# Interface changes in a minibinder against a STAS/SEC14 domain

The starting design was a helical minibinder of 69 residues that laid its third helix across a STAS/SEC14 domain-containing protein from Verrucomicrobiaceae. All structures and binding effects described here were computed, and none is an experimental finding.

Target: MSATLLDAADGIVTITINGRLSPEDLAAAHASAGAYLREWAGGSLLIHGEHFQGWTREGDWADLAFQTANDDLIRKMAIVGDTRWQDLVVIFTAKRMRPFPIEYFPIGQTDEALAWLKS

Starting design: MSLKKLKKAYKANEEFENSVNEMTIEEAEKELGFDEGDEDLRIAFKRLKALAKLQTKKLKKKIKKKLKQ

In silico complex, binder last:
């Protein structure tokens, strides 16, 4: 699966992205994350994108069911990934338009990402 | 959030959404420095447009709710 929920603890839901991301796999991981966000009445996201290889061409990339339901429950989102993808991920997430901060951290800076999420 | 701040955010979001919707993918490739036919940019840009529209809609709804209080 190109997106998997790895962990949900201490107010942080952790998702890992592997290979070429599909909208179906992203939607499924997001639905799982949304359940925790609703249960906690808010929380943060850590996205492990170290192995991200772009997006599939297929599927509905404009499906925003998760964002519609959960954006107001998100405190912060940290993304850890290869700097080669940073510009495209910033576009994809619409970082400048979101009601919560999104920050991108290079590979190897997971501890910095976690510290920022907890700040 | 105060009504004044909500209206400012809504206006800024609406202007950004309009700018994004008026921009072709070819213009985005040129302005953002991506190669012609980059499918990852195409998908990212499609998602950006959808999220901008959603955020504008959400801000309008929050303003309407605030006016009723």
């Amino acid at each position: 699966m190109s997106a998997t929920l790895l962990d949900a603890a201490d107010g942080i839901v952790t998702i890992t992205i592997n290979g070429r991301l599909s909208p179906e796999d992203l939607a499924a991981a997001h639905a799982s994350a949304g359940a925790y966000l609703r249960e906690w009445a808010g929380g943060s996201l850590l996205i492990h994108g170290e192995h991200f290889q772009g997006w599939t061409r297929e599927g509905d990339w404009a499906d925003l069911a998760f964002q519609t339901a959960n954006d107001d429950l998100i405190r912060k989102m940290a993304i850890v990934g290869d700097t080669r993808w940073q510009d495209l991920v910033v576009i994809f997430t619409a970082k400048r338009m979101r009601p919560f901060p999104i920050e991108y951290f290079p590979i190897g800076q997971t501890d910095e990402a976690l510290a920022w999420l907890k700040s | 959030m105060s009504l004044k701040k909500l209206k400012k955010a809504y206006k800024a979001n609406e202007e950004f959404e309009n700018s994004v919707n008026e921009m072709t993918i070819e213009e985005a490739e040129k302005e953002l420095g991506f190669d012609e036919g980059d499918e990852d940019l195409r998908i990212a840009f499609k998602r950006l447009k959808a999220l901008a529209k959603l955020q504008t809609k959400k801000l309008k709804k929050k303003i309407k709710k605030k006016l009723k209080q």

Near the beginning of helix 3, binder D40 formed a salt bridge with target R20, and binder A44 sat against target W55, I91 and F92. Further along, binder R47 hydrogen-bonded to the backbone of target W61 and D63, binder L48, L51 and L54 made hydrophobic contacts, and binder K62 paired with target D72. Helix 1 rested on target M97. This design was the first lead, and each round altered the lead of the moment.

## Helix 3 and the loop before it

Round 1 introduced A44V and L54V, and the variant was predicted to bind worse than the current lead. V44 added a contact with target L88, but the shorter V54 lost target L64 and Q67, keeping only T68. Either that lost packing or the extra bulk at 44 could have been responsible.

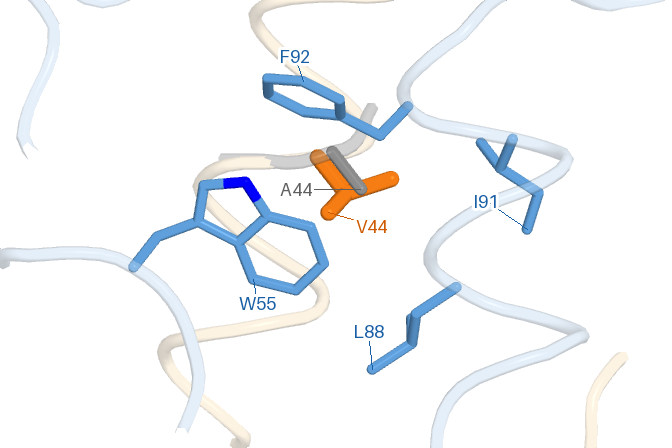
A44V beside target W55, L88, I91 and F92, with the old side chain gray, the new one orange and target residues blue. Dashes in these pictures mark polar contacts in a single prediction; the description keeps to bonds found in a majority of the models.

In round 2, D40E and A44L appeared to compromise predicted binding severely. The model could not place the binder with confidence, so no new contacts could be read. Both changes lengthened side chains that had lain against target W55, which may have crowded that site.

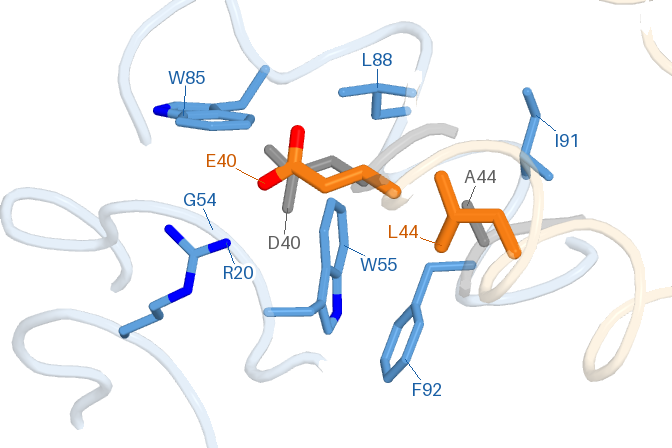
A44L and D40E with target R20, W55, W85, I91 and F92.

Round 3, F34M with K46A, was classed as neutral for predicted affinity. Methionine covered target L88 as phenylalanine had, and removing the lysine cost only a glancing contact with target A62.

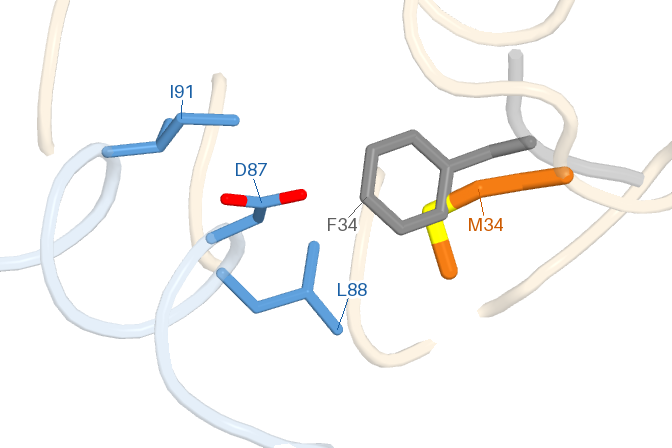
F34M near target D87, L88 and I91.

With D40Q, L54R and K58P in round 4, computed binding strength shrank sharply. Uncharged Q40 kept the hydrogen bond to the target W55 backbone but lost the salt bridge to target R20. R54 gave up target Q67, P58 made no stable contact, and binder K62 parted from target D72. Proline may have distorted the helix, though its effect was not isolated.

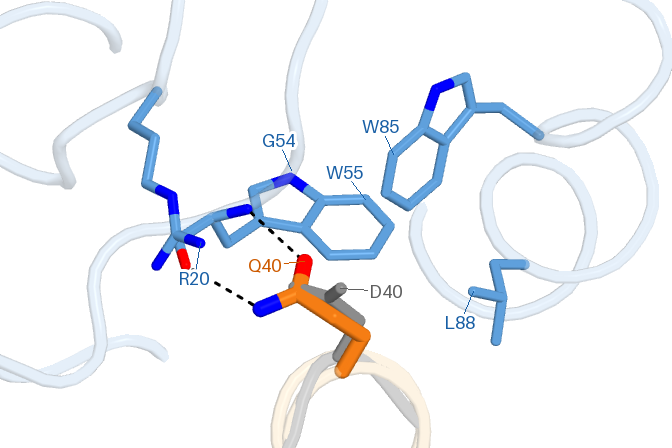
D40Q among target R20, G54, W55, W85 and L88.

The round 5 variant, L32W with A44I, was predicted to bind far worse than the current lead. W32 settled onto target I91 and I44 reached target L88. However, binder D40 left target W85, and binder R47 lost target D63 and L64 while gaining a hydrogen bond to the target F92 backbone. The added bulk may have displaced helix 3.

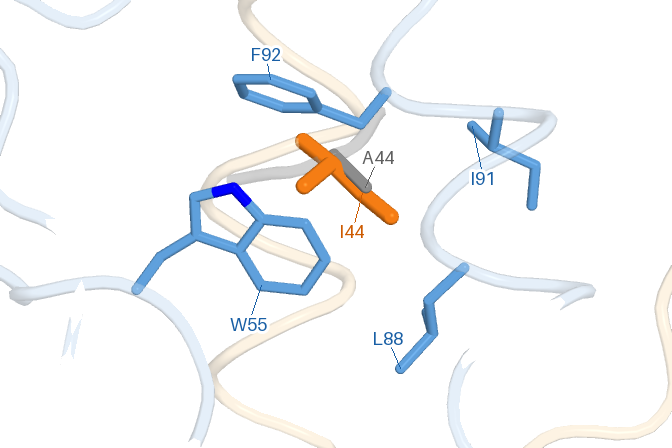
A44I with target W55, L88, I91 and F92.

## The C-terminal part of helix 3

In round 6, Q55N and K58R appeared neutral in the model. N55 stayed on target M97 and added a hydrogen bond to its backbone. R58 traded the lysine's backbone hydrogen bonds with target Q67 and T68 for contact with target P99.

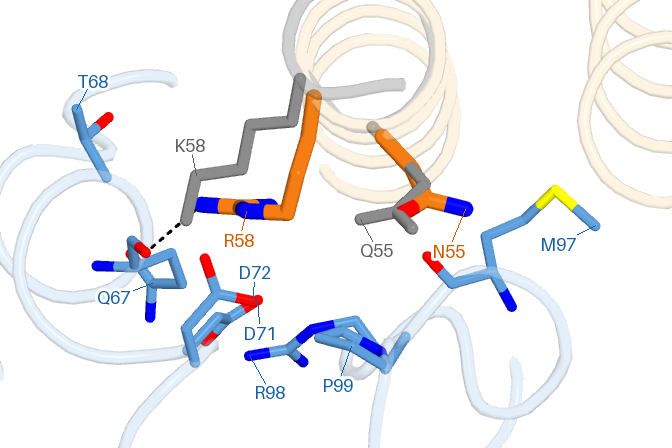
K58R and Q55N with target Q67, T68, M97 and P99.

Round 7, E14K with K58Q, was classed as enhancing predicted affinity, and this variant became the current lead. The contacts did not explain the gain. Position 14 had no stable contact with the target before or after, and Q58 only grazed target T68, without the lysine's hydrogen bonds.

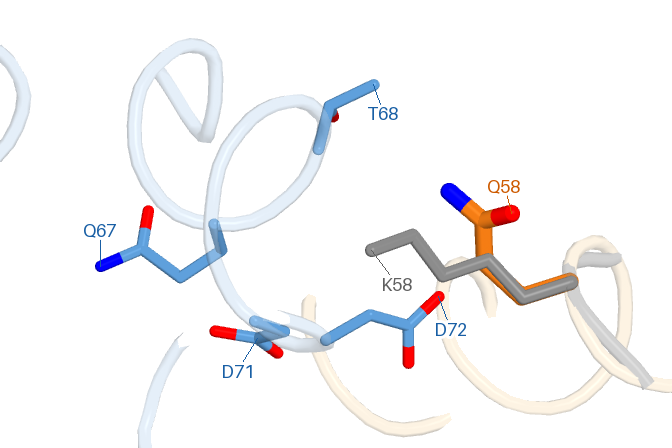
K58Q near target Q67, T68, D71 and D72.

## The middle of helix 3 and its flanks

For F45D and R47K in round 8, modelled binding strength fell. K47 preserved the hydrogen bonds to the backbone of target W61 and D63 but lost target L64, and binder A50 left target A62. Position 45 only brushed target I91 in either form, so any cost of aspartate there may have arisen within the binder's own fold.

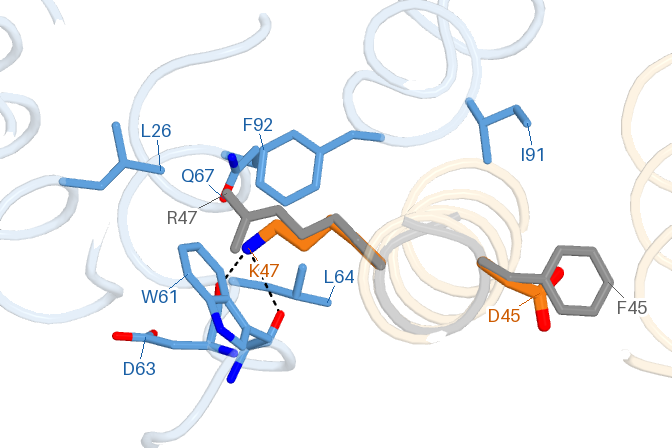
R47K and F45D with target W61, D63, L64, I91 and F92.

According to the prediction, the round 9 variant, carrying D40G, L48F and A50I, bound worse than the current lead. F48 and I50 touched the same target residues as their predecessors. G40 gave up the salt bridge with target R20, the hydrogen bond to target W55 and packing on target W85, making it the likeliest cause.

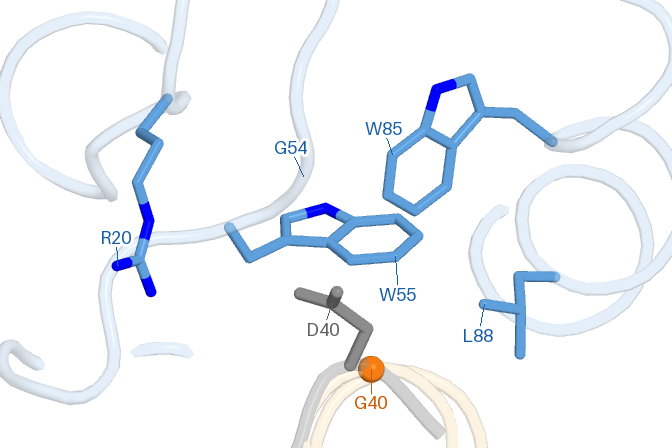
D40G with target R20, W55, W85 and L88.

In round 10, F45A and A52R appeared to weaken computed binding greatly. R52 lay on target M97 as alanine had, A45 still skimmed target I91, and binder F16 lost a contact with target R96. These small shifts hardly explained the drop. Losing F45 may have loosened the binder's core, or arginine may have fitted poorly near positively charged target R96 and R98.

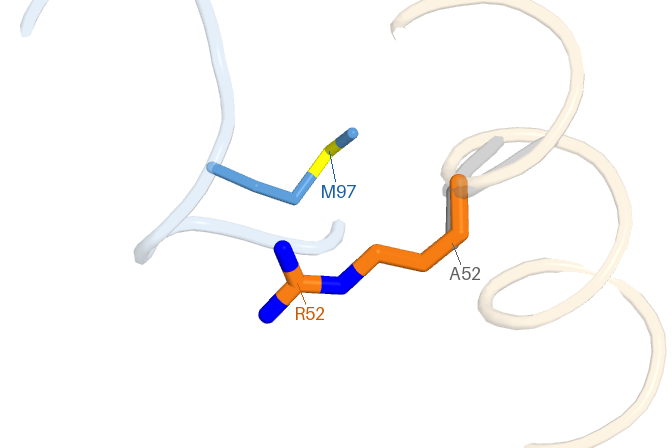
A52R beside target M97.

Round 11, F34I with E39Q, was classed as neutral in the prediction. I34 kept the contact with target L88, consistent with that site accepting various hydrophobic side chains. Q39 still lay against target R57, suggesting that a negative charge was not needed there.

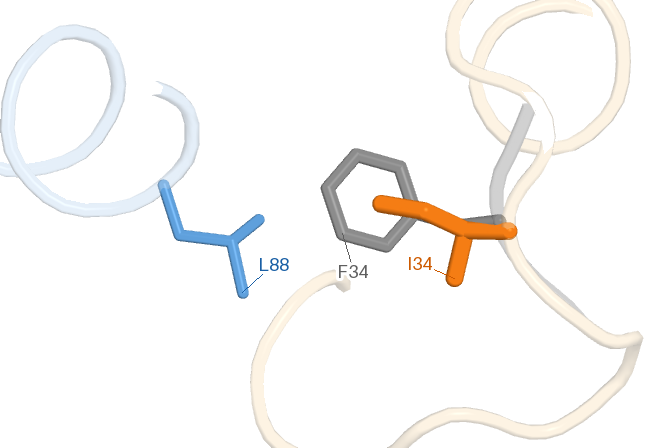
F34I beside target L88.

With A50L and Q55R in round 12, predicted binding strength grew, and both changes were carried into a new lead. L50 kept target A62 but not L64, while the long R55 side chain extended from target M97 to P99. Binder Q58 gained a hydrogen bond to target D71 and binder I43 reached target F92, although binder A44 left target W55. The helix may have settled more favorably, but neither change could be credited alone.

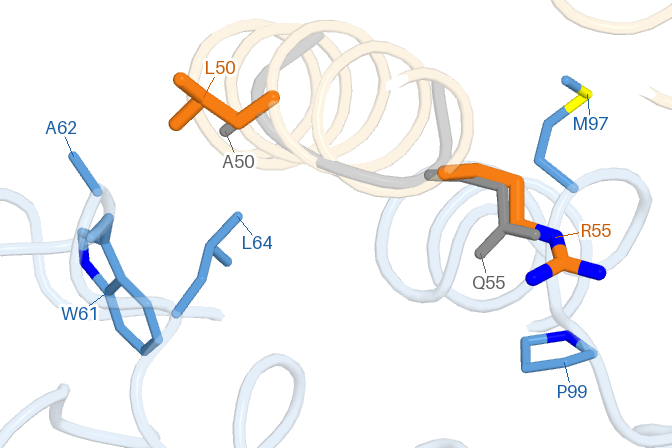
A50L and Q55R with target A62, L64, M97 and P99.

The round 13 variant, E39N with R47L, was predicted to bind about as well as the current lead. L47 lost the arginine's backbone hydrogen bonds but packed against target W61 and F92, and N39 gained a hydrogen bond to the target W55 backbone. These gains may have offset both that loss and the approach of binder R42 to like-charged target R57.

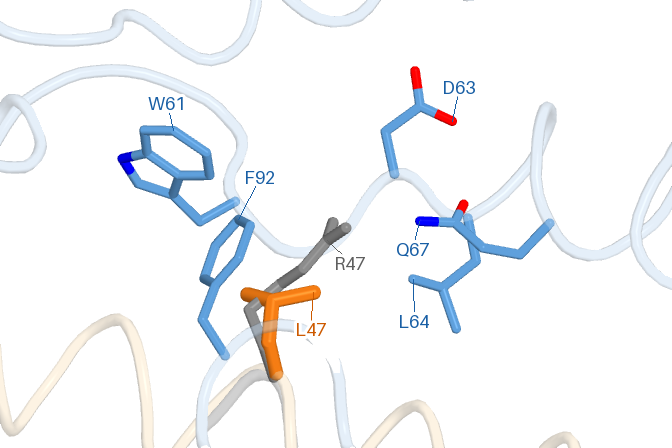
R47L with target W61, D63, L64 and F92.

## The periphery and the hydrophobic face

In round 14, A9E, A28L and D38N appeared to boost predicted binding, and all three entered the current lead. L28, in helix 2, made slight contact with target I91, while positions 9 and 38 had no lasting target contact before or after. The interface offered little explanation, and the effect may have been indirect.

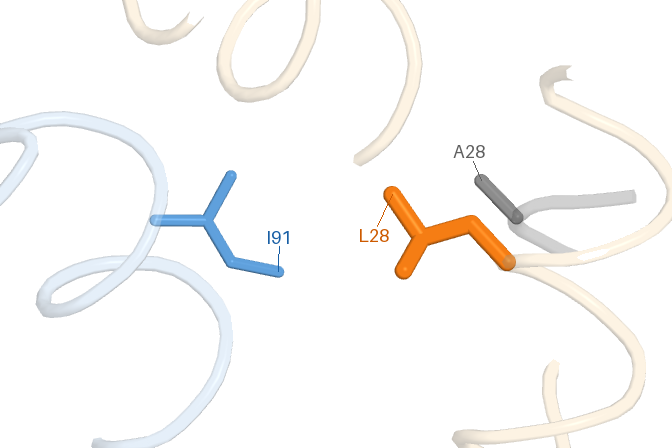
A28L near target I91.

Round 15, L51F with R55H, was classed as strongly reducing predicted affinity. F51 lost target T93 and gained M97 and R98, while H55 touched target M97 instead of P99. Binder L54, Q58 and K62 lost their contacts with target Q67, D71 and D72, respectively. The rigid rings may have pushed this end of the helix away.

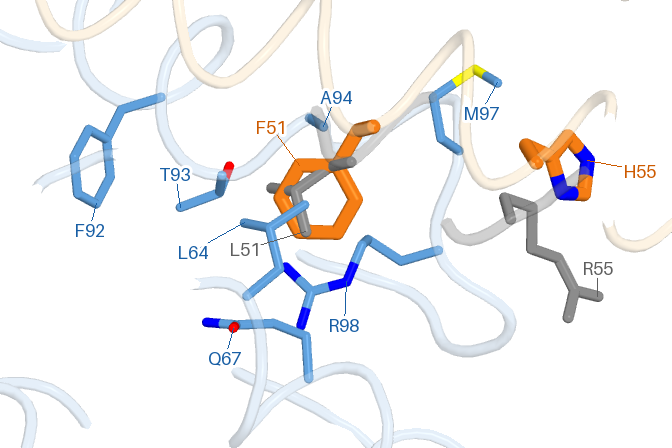
L51F and R55H with target L64, Q67, T93, A94, M97 and R98.

For A44F and K62N in round 16, computed binding strength dropped steeply. F44 kept target W55 and F92 but lost I91, which binder L32 and F34 now contacted. N62 could not replace the salt bridge to target D72, and binder D40 lost its own to target R20. Helix 3 was thus left without a charge pair at either end, a plausible reason for the drop.

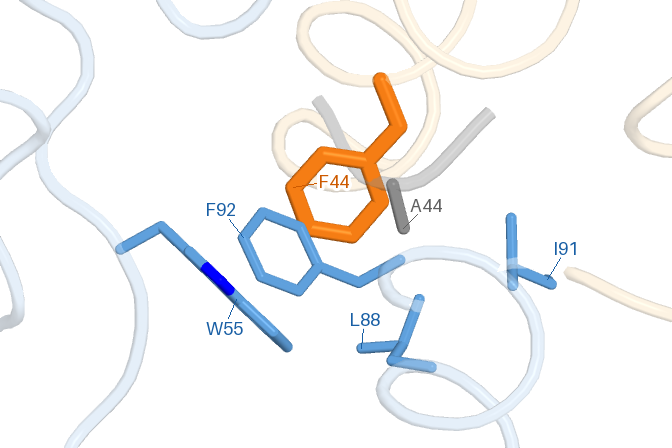
A44F with target W55, L88, I91 and F92.

## Helix 1 and the contacts along helix 3

The round 17 variant, with N13Y, L28A and Q58K, was predicted to bind much like the current lead. Y13 stayed on target M97, and A28 lost the light touch on target I91. K58 exchanged the hydrogen bond to target D71 for one to the target T68 backbone and a salt bridge with target D72. Gains and losses may have cancelled.

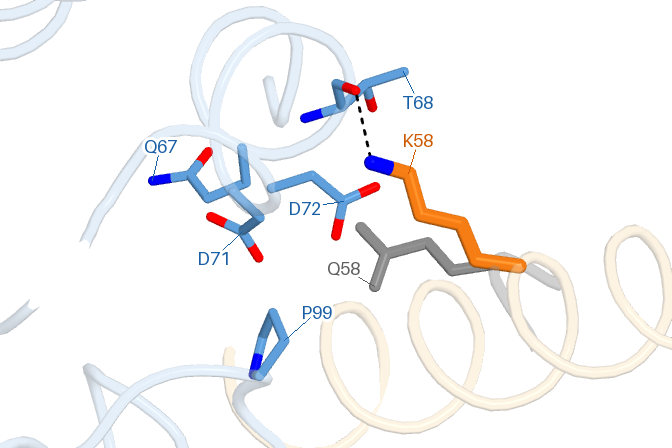
Q58K with target T68, D71 and D72.

In round 18, F16M and A44N appeared to compromise modelled binding. M16 kept target M97 but lost R96, and binder N13 left target M97. N44 hydrogen-bonded to the target L88 backbone, yet binder D40 lost target R20 and W85. As with the other replacements for A44, a larger side chain may have disturbed the seating of the helix.

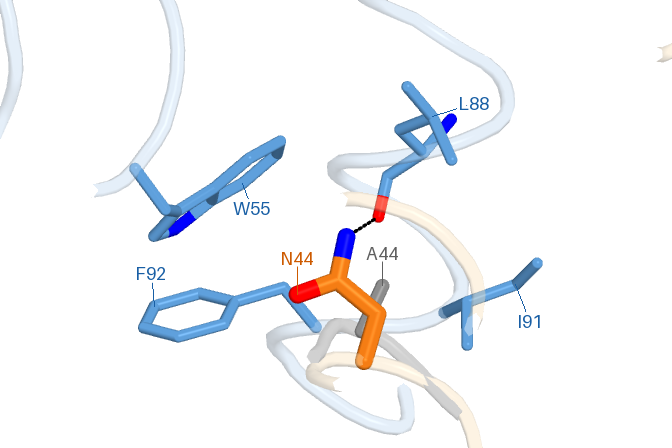
A44N with target W55, L88, I91 and F92.

## The resulting design and the target's preferences

The best design was the lead from round 14, carrying A9E, E14K, A28L, D38N, A50L, Q55R and K58Q. It was predicted to bind far better than the starting design, with a confidently modelled interface.

Final design: MSLKKLKKEYKANKEFENSVNEMTIEELEKELGFDEGNEDLRIAFKRLKLLAKLRTKQLKKKIKKKLKQ

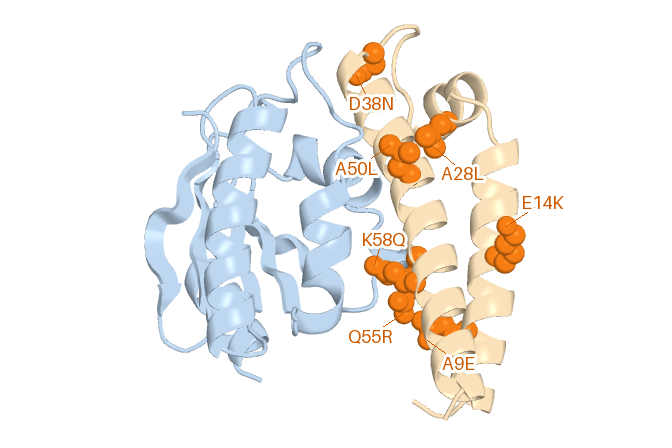
The final complex, with the target pale blue, the binder pale orange and side chains that differ from the start shown as orange spheres.

The predictions favored a helix with a hydrophobic middle and a charge pair at each end: binder D40 with target R20, and binder K62 with target D72. Between them, they favored a small alanine at binder position 44 against target W55, I91 and F92, and leucines at 48, 51 and 54 along target I91, A94, L64 and Q67. Leucine at 50 and arginine at 55, reaching target A62 and P99, were favorable as a pair.

Binder position 34 accepted several hydrophobic side chains, and 39 accepted neutral polar ones. Position 47 tolerated leucine in place of arginine when paired with E39N, and 58 accommodated glutamine, lysine or arginine.

The predictions argued against enlarging A44, replacing D40, F45 or K62, putting an aromatic ring at 51 or arginine at 52, and placing proline in helix 3. Each of these was tested only alongside other changes, so the individual penalties remained inferences.